# Reading a nanobody interface on an AraC effector-binding domain

The target, an AraC effector-binding domain-containing protein from Enterococcus: MDFCVESMDAFQLLGKAERQFINIVQANKFWDLCKQDGTLERLTRYSTSLDKEYIGIADSSSYDGKSYLYYIATPFDGNAIPDGFMTIHLPASLWIKFTCSSFVLDTANKDIWAYIYSEFFPASEYKPTEYQLEVYPCGDGSYSENKAEIWISVKTKA

The starting nanobody: QVQLVESGGGSVQAGGSLRLSCAASGNTSSLELMGWFRQGPGKEREGVASINRKKDRIYYTDSVKGRFTISQDNAKNTIYLQMNSLKPEDTAMYFCAGSDYIALAIYEPYSYQYWGRGTQVTVSS

Predicted structure:
């Protein structure tokens, strides 16, 4: 699986949250609802990125022992928060960006996550920190099944 | 290298209690997350309970919540699992697991780098 390492400044996302109970299957349903109810289209209109990408992110600080907040979001640098949305702030960090199929990420993602955490990181000079992003191309999660990224915030091993 | 050694397994009647222990040794200074997993016959390994070093991220699978309690002695690099009100469906090999980092999916086996050899728990009806 191809990857690159990139240092990024802090950035902000605009998104919609749903509380997810301890599995990725619920995230897939949330993505489908947001596609069906026009939320993804609204995010595209507000996105300040040239790529207008959609980003799935779990908020680890919201973990309560059985659930966490999950966001479907897009890059956003405005100050006026549109109705029904909230902002998420990501700090400056070093990131590892993996390229993968969006179809495999949606449907058989345990193998991708197992590779990353059980094979890649143990053999690398990096250790993951708190943030894990699923990055999808704009406008067509179903059409872009071959174009997705996983971004993981990292530090070098001491 | 981190080595994990489980103890406290055994056989018990339904409704009984057991306490599992897992001691970590070796290069434990980076150890941030520890947890218990179990694997029944013909089943996949599943997360049971996990706790981080700061004790502000604690996980229990739904089927054990209210019956099992994970605890941690950081001075001894040891975690415990107090298992009360045991049921036959709790019968499994119980594994201790550890990680130098905290992934979000602390209930998934792939989030853990180090594994013990397991201790058998058998609950008869």
């Amino acid at each position: 699986m191809d990857f690159c390492v990139e240092s990024m400044d802090a950035f902000q996302l605009l998104g919609k949250a749903e509380r997810q109970f301890i599995n990725i299957v619920q995230a897939n349903k949330f993505w489908d609802l947001c596609k069906q109810d026009g939320t993804l289209e609204r995010l595209t209109r507000y996105s300040t990125s040239l790529d207008k990408e959609y980003i799935g992110i779990a908020d680890s600080s919201s973990y309560d022992g059985k659930s966490y907040l999950y966001y479907i979001a897009t890059p956003f640098d405005g100050n006026a928060i549109p109705d029904g949305f909230m902002t998420i702030h990501l700090p400056a960090s070093l990131w590892i960006k993996f390229t993968c199929s969006s179809f495999v990420l949606d449907t058989a993602n345990k193998d991708i996550w197992a590779y990353i955490y059980s094979e890649f990181f143990p053999a690398s000079e990096y250790k993951p920190t708190e943030y894990q992003l699923e990055v999808y191309p704009c406008g067509d999660g179903s059409y872009s099944e071959n174009k997705a990224e996983i971004w993981i915030s990292v530090k070098t091993k001491a | 290298q981190v080595q994990l050694v489980e103890s406290g397994g055994g056989s018990v009647q339904a409704g009984g209690s057991l306490r599992l222990s897992c001691a970590a040794s070796g290069n434990t200074s980076s150890l941030e997350l520890m947890g218990w997993f179990r694997q029944g016959p013909g089943k996949e390994r599943e997360g049971v309970a996990s706790i981080n070093r700061k004790k502000d991220r604690i996980y229990y699978t739904d089927s054990v919540k209210g019956r099992f309690t994970i605890s941690q002695d950081n001075a001894k690099n040891t975690i415990y699992l107090q298992m009360n009100s045991l049921k036959p469906e709790d019968t499994a090999m119980y594994f201790c697991a550890g990680s130098d980092y905290i992934a979000l999916a602390i209930y998934e086996p792939y989030s853990y780098q180090y594994w013990g050899r397991g201790t058998q728990v058998t609950v008869s009806s």

The site combines a helical face (target Lys110, Trp113, Ala114, Tyr117) with a patch around target Ile22, Ala58, Ser60 and Tyr63. The nanobody approaches through its CDR2 and CDR3 loops. All structures and binding effects here are computed, not measured. Numbering is sequential along each chain, and every mutation is in the binder.

## Trial 1

The starting design is the current lead. Its Arg57 hydrogen-bonds to target Ser60, Glu108 pairs with target Lys110, and Tyr101 and Tyr110 flank target Tyr117. What follows from arginine 57 to lysine, tyrosine 101 to serine, glutamate 108 to leucine and tyrosine 110 to serine?

Prediction: The set destabilizes the complex, leaving no reliable placement for the binder. Losing two rings and a salt bridge plausibly costs too much.

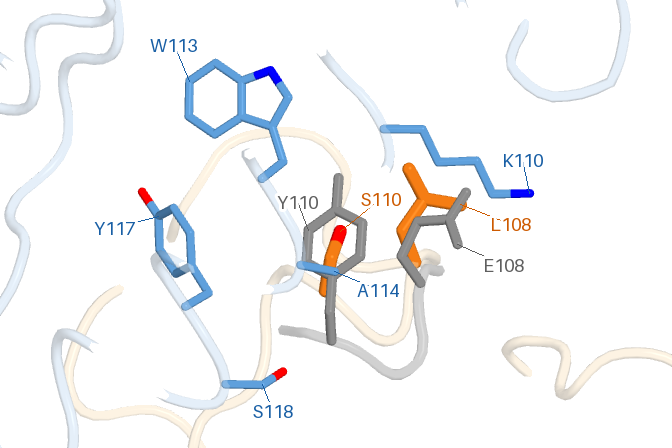
Tyrosine 110 to serine and glutamate 108 to leucine near target Lys110 and Tyr117, with old side chains gray, new ones orange and target residues blue. Each close-up shows one of several predicted models, with close polar atoms joined by dashes; the description keeps to bonds found in a majority of the models.

## Trial 2

Arg57 meets target Ser60, while Tyr101 touches target Tyr117 and Pro128 and hydrogen-bonds to the former's backbone. What about arginine 57 to serine with tyrosine 101 to methionine?

Prediction: Stability is about unchanged, and the current lead stays. Ser57 touches target Tyr63, and Met101 adds target Phe121. Nonpolar contact may offset the lost hydrogen bonds.

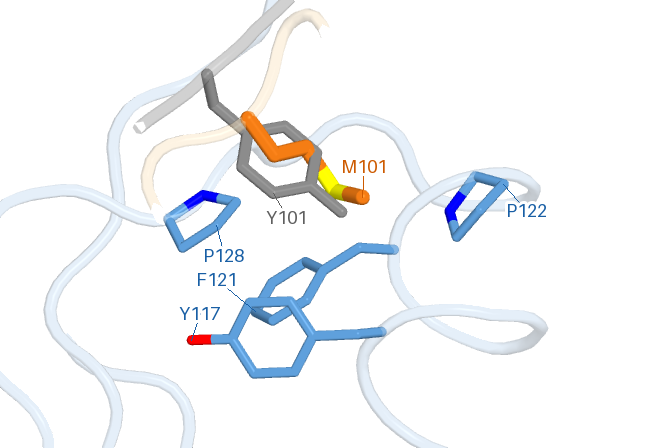
Tyrosine 101 to methionine beside target Tyr117, Phe121 and Pro128.

## Trial 3

Binder Tyr59 and Tyr107 both rest against target Ile22. How do tyrosine 59 to glutamine and tyrosine 107 to glycine fare?

Prediction: They strongly destabilize the complex and are dropped. The binding geometry becomes uncertain, perhaps because Ile22 loses both partners at once.

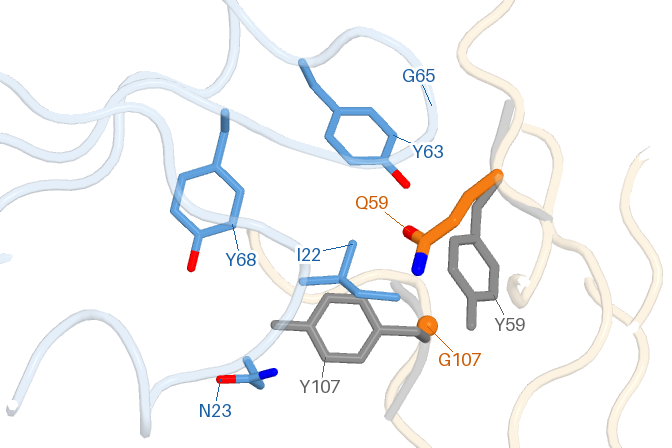
Tyrosine 59 to glutamine and tyrosine 107 to glycine, overlaid on the earlier pose near target Ile22.

## Trial 4

Tyr101 touches target Tyr117 and Pro128, Ile106 touches target Tyr63, and Ser99 and Ser111 lack steady partners. What comes of serine 99 to alanine, tyrosine 101 to tryptophan, isoleucine 106 to proline and serine 111 to valine?

Prediction: This combination stabilizes the complex and becomes the current lead. Trp101 extends to target Phe121 and Pro122, Pro106 keeps target Tyr63, and Val111 grazes target Tyr117. The larger ring seems suited to this nonpolar patch, though its contribution is not isolated.

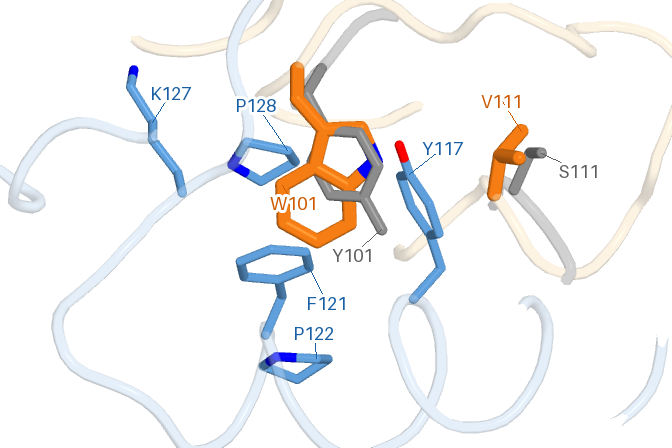
Tyrosine 101 to tryptophan and serine 111 to valine near target Tyr117, Phe121 and Pro122.

## Trial 5

Binder Asp100, Ile102, Tyr107 and Glu108 meet target Lys127 (lightly), Glu130, Ile22 and Lys110, respectively. What happens with aspartate 100 to glutamate, isoleucine 102 to histidine, tyrosine 107 to glutamate and glutamate 108 to aspartate?

Prediction: The complex is greatly destabilized, so the current lead stands. No trustworthy arrangement emerges. A shorter acid at 108 might struggle to reach Lys110, but any of the mutations could contribute.

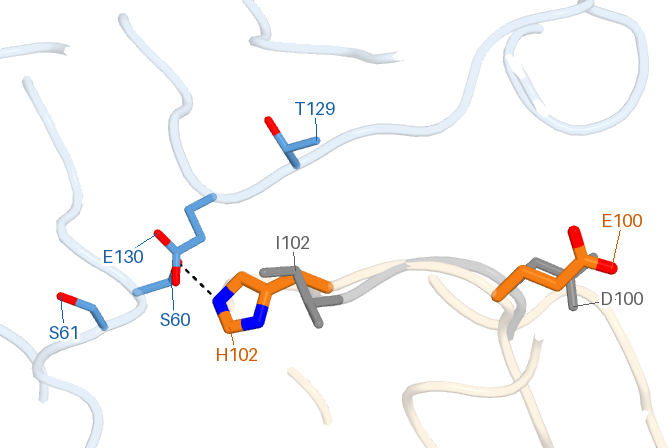
Isoleucine 102 to histidine and aspartate 100 to glutamate, with target Thr129 and Glu130.

## Trial 6

Leu104 touches target Ala58 and Ser60, Tyr107 target Ile22, and Tyr110 the helical face, which Val111 grazes. How do leucine 104 to valine, tyrosine 107 to phenylalanine, tyrosine 110 to phenylalanine and valine 111 to isoleucine compare?

Prediction: Stability holds about level, and the current lead remains. Val104 still touches target Ala58 and Ser60, while Phe107 leaves target Ile22. Phe110 keeps the tyrosine's contacts, suggesting that the hydroxyl is dispensable.

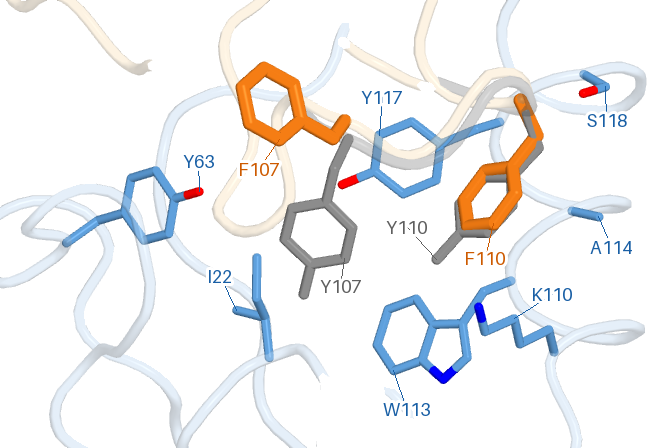
Tyrosine 110 to phenylalanine and tyrosine 107 to phenylalanine, with target Ile22, Trp113 and Tyr117.

## Trial 7

Binder Ile102, Leu104, Pro106 and Tyr107 touch target Glu130, Ser60, Tyr63 and Ile22, respectively. Where do isoleucine 102 to asparagine, leucine 104 to arginine, proline 106 to leucine and tyrosine 107 to valine take us?

Prediction: Severe destabilization of the complex rules them out, and the binder's position is unresolved. A long, charged side chain in leucine's place is one suspect.

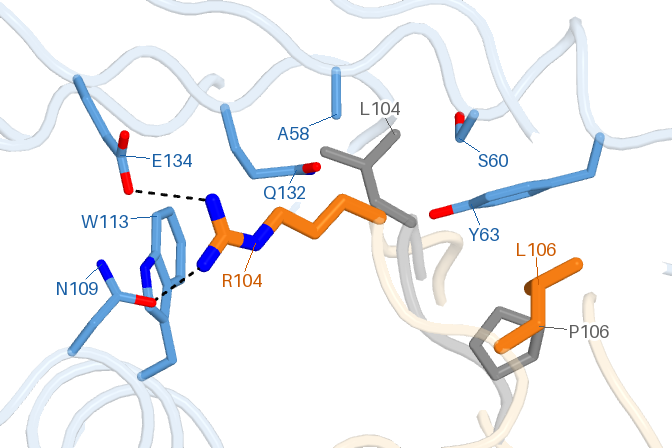
Leucine 104 to arginine and proline 106 to leucine near target Ala58, Ser60 and Tyr63.

## Trial 8

Tyr107 contacts target Ile22, and Tyr110 lies across target Trp113, Ala114 and Tyr117. What do we expect from tyrosine 107 to isoleucine and tyrosine 110 to leucine?

Prediction: The pair sharply destabilizes the complex and is discarded, with no dependable model of binding. Since phenylalanines were tolerated, a flat ring may matter at one or both positions.

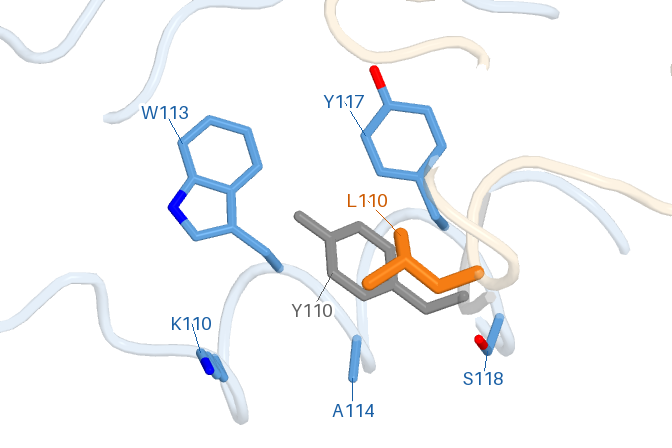
Tyrosine 110 to leucine against target Trp113, Ala114 and Tyr117.

## Trial 9

Asn52 has no steady partner. Arg57 now hydrogen-bonds to target Ser60 and forms a salt bridge with target Glu130. What is the effect of asparagine 52 to aspartate with arginine 57 to isoleucine?

Prediction: Together they stabilize the complex, giving us a new current lead. Ile57 lies against target Tyr63 and Asp64, Asp52 remains unpartnered, and binder Glu32 pairs with target Lys127. These gains may outweigh the arginine's polar bonds, which are costly to shield from water.

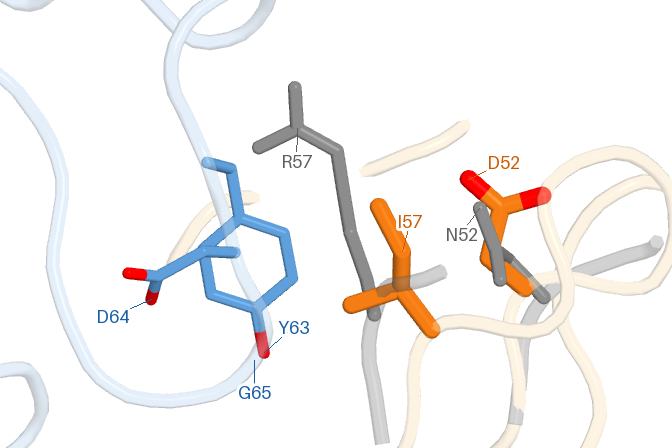
Arginine 57 to isoleucine and asparagine 52 to aspartate near target Tyr63 and Asp64, with the old binder overlaid on the new pose.

## Trial 10

Ile102 now lacks steady contacts, while Tyr107 touches target Ile22 and Asn23 and hydrogen-bonds to the latter's backbone. What about isoleucine 102 to valine and tyrosine 107 to aspartate?

Prediction: The complex is stabilized, and both mutations join the current lead. Val102 has no steady partner, Asp107 only brushes target Asn23, and binder Ala103 regains contact with target Tyr117. The contacts do not readily explain the gain, but a ring at 107 appears optional.

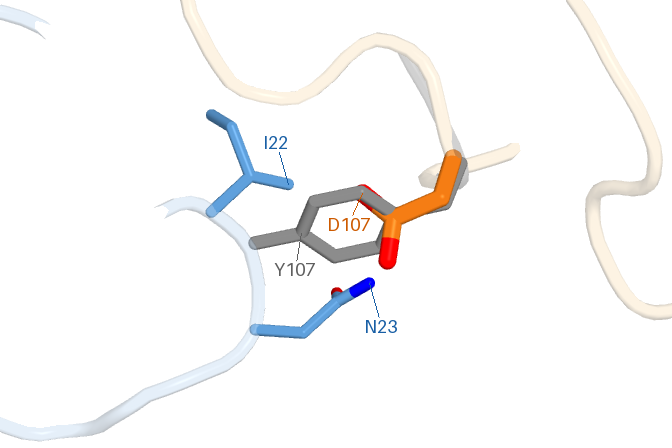
Tyrosine 107 to aspartate beside target Ile22 and Asn23.

## Trial 11

Tyr59 touches target Ile22 and hydrogen-bonds to target Asn23, while Pro106 skims target Ile22 and Tyr63. How do tyrosine 59 to methionine and proline 106 to glycine perform?

Prediction: Both are rejected, as the pair greatly destabilizes the complex and leaves its geometry in doubt. Methionine cannot supply the tyrosine's hydroxyl, and glycine may loosen CDR3.

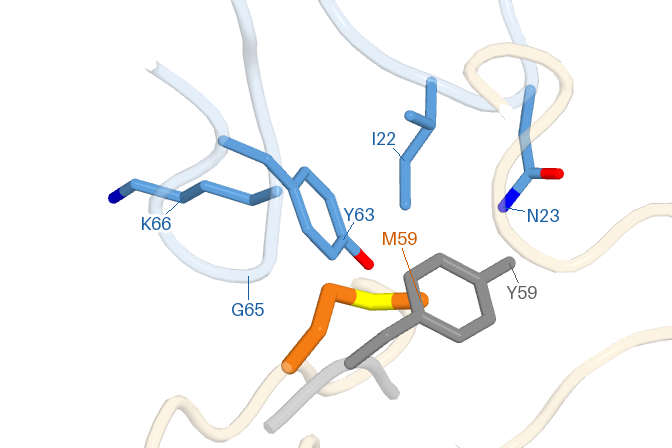
Tyrosine 59 to methionine near target Ile22 and Asn23.

## Trial 12

Ala103 touches target Tyr117, and Pro106 skims target Ile22 and Tyr63. What results from alanine 103 to serine and proline 106 to valine?

Prediction: There is little change in stability, so we keep the current lead. Ser103 loses the contact and Val106 preserves proline's light touches, suggesting some latitude at both positions.

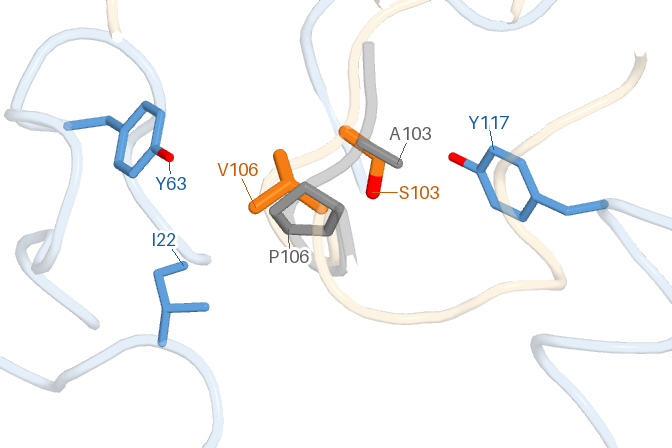
Proline 106 to valine and alanine 103 to serine, with target Ile22, Tyr63 and Tyr117.

## Trial 13

Trp101 and Tyr110 flank target Tyr117, Leu104 touches target Ala58 and Tyr68, and Asp107 brushes target Asn23. What follows from tryptophan 101 to methionine, leucine 104 to threonine, aspartate 107 to tyrosine and tyrosine 110 to leucine?

Prediction: Heavy destabilization leaves no credible model of the complex, and the current lead stays. Shrinking three nonpolar anchors together is a likely cause.

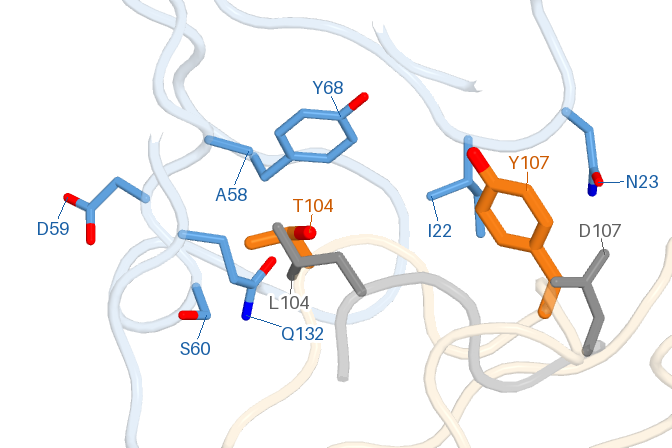
Leucine 104 to threonine and aspartate 107 to tyrosine, with target Ile22, Ala58 and Tyr68.

## Trial 14

Ser30 grazes target Lys127, and Leu104 sits among target Ala58, Ser60, Tyr63 and Tyr68. How do serine 30 to glutamate and leucine 104 to arginine fare?

Prediction: They markedly destabilize the complex and are not kept. Glu30 merely takes over binder Glu32's salt bridge to target Lys127. Arg104 keeps target Tyr68 and reaches target Trp113 but loses leucine's other partners, probably because this pocket prefers something compact and uncharged.

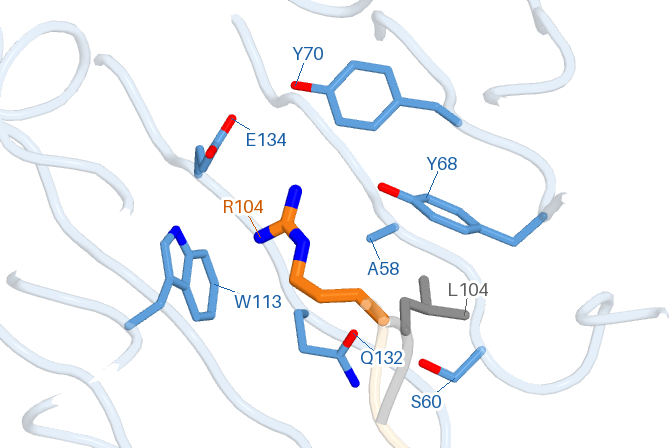
Leucine 104 to arginine among target Ala58, Ser60, Tyr68 and Trp113.

## Trial 15

Ile58 grazes target Gly65, and the backbone of Asp100 hydrogen-bonds to target Lys127. What comes of isoleucine 58 to glutamine and aspartate 100 to glutamate?

Prediction: The complex is strongly destabilized, and the current lead stands. Both contacts persist, so they do not explain the loss.

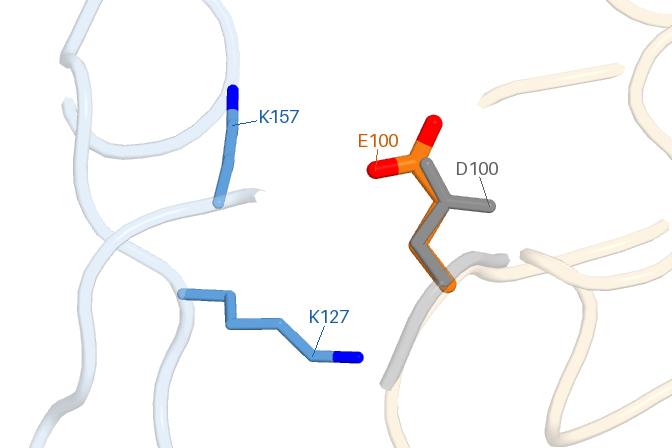
Aspartate 100 to glutamate near target Lys127 and Lys157.

## What this target wants

The best design carries the mutations of trials 4, 9 and 10, and is predicted to form a far more stable complex than the starting nanobody, with a confidently modelled interface.

Its sequence: QVQLVESGGGSVQAGGSLRLSCAASGNTSSLELMGWFRQGPGKEREGVASIDRKKDIIYYTDSVKGRFTISQDNAKNTIYLQMNSLKPEDTAMYFCAGADWVALAPDEPYVYQYWGRGTQVTVSS

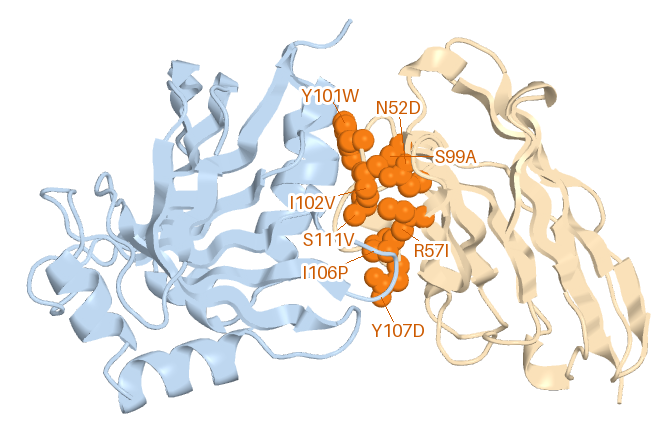
The final complex, with the target pale blue, the binder pale orange and mutated side chains as orange spheres.

The predictions favor aromatic rings around target Tyr117: binder Trp101 reaching target Phe121 and Pro122, and tyrosine or phenylalanine at 110 over target Trp113. They favor a compact nonpolar residue at binder 104, Ile57 against target Tyr63, and Tyr59 beside target Ile22 and Asn23. Binder Glu32 and Glu108 complement target Lys127 and Lys110, while binder positions 103 and 106 allow some variation.

They argue against arginine at 104, glutamate at 100, glycine at 106 or 107, and removing the ring at 59 or 110. Every mutation came in company, however, so these preferences remain inferences.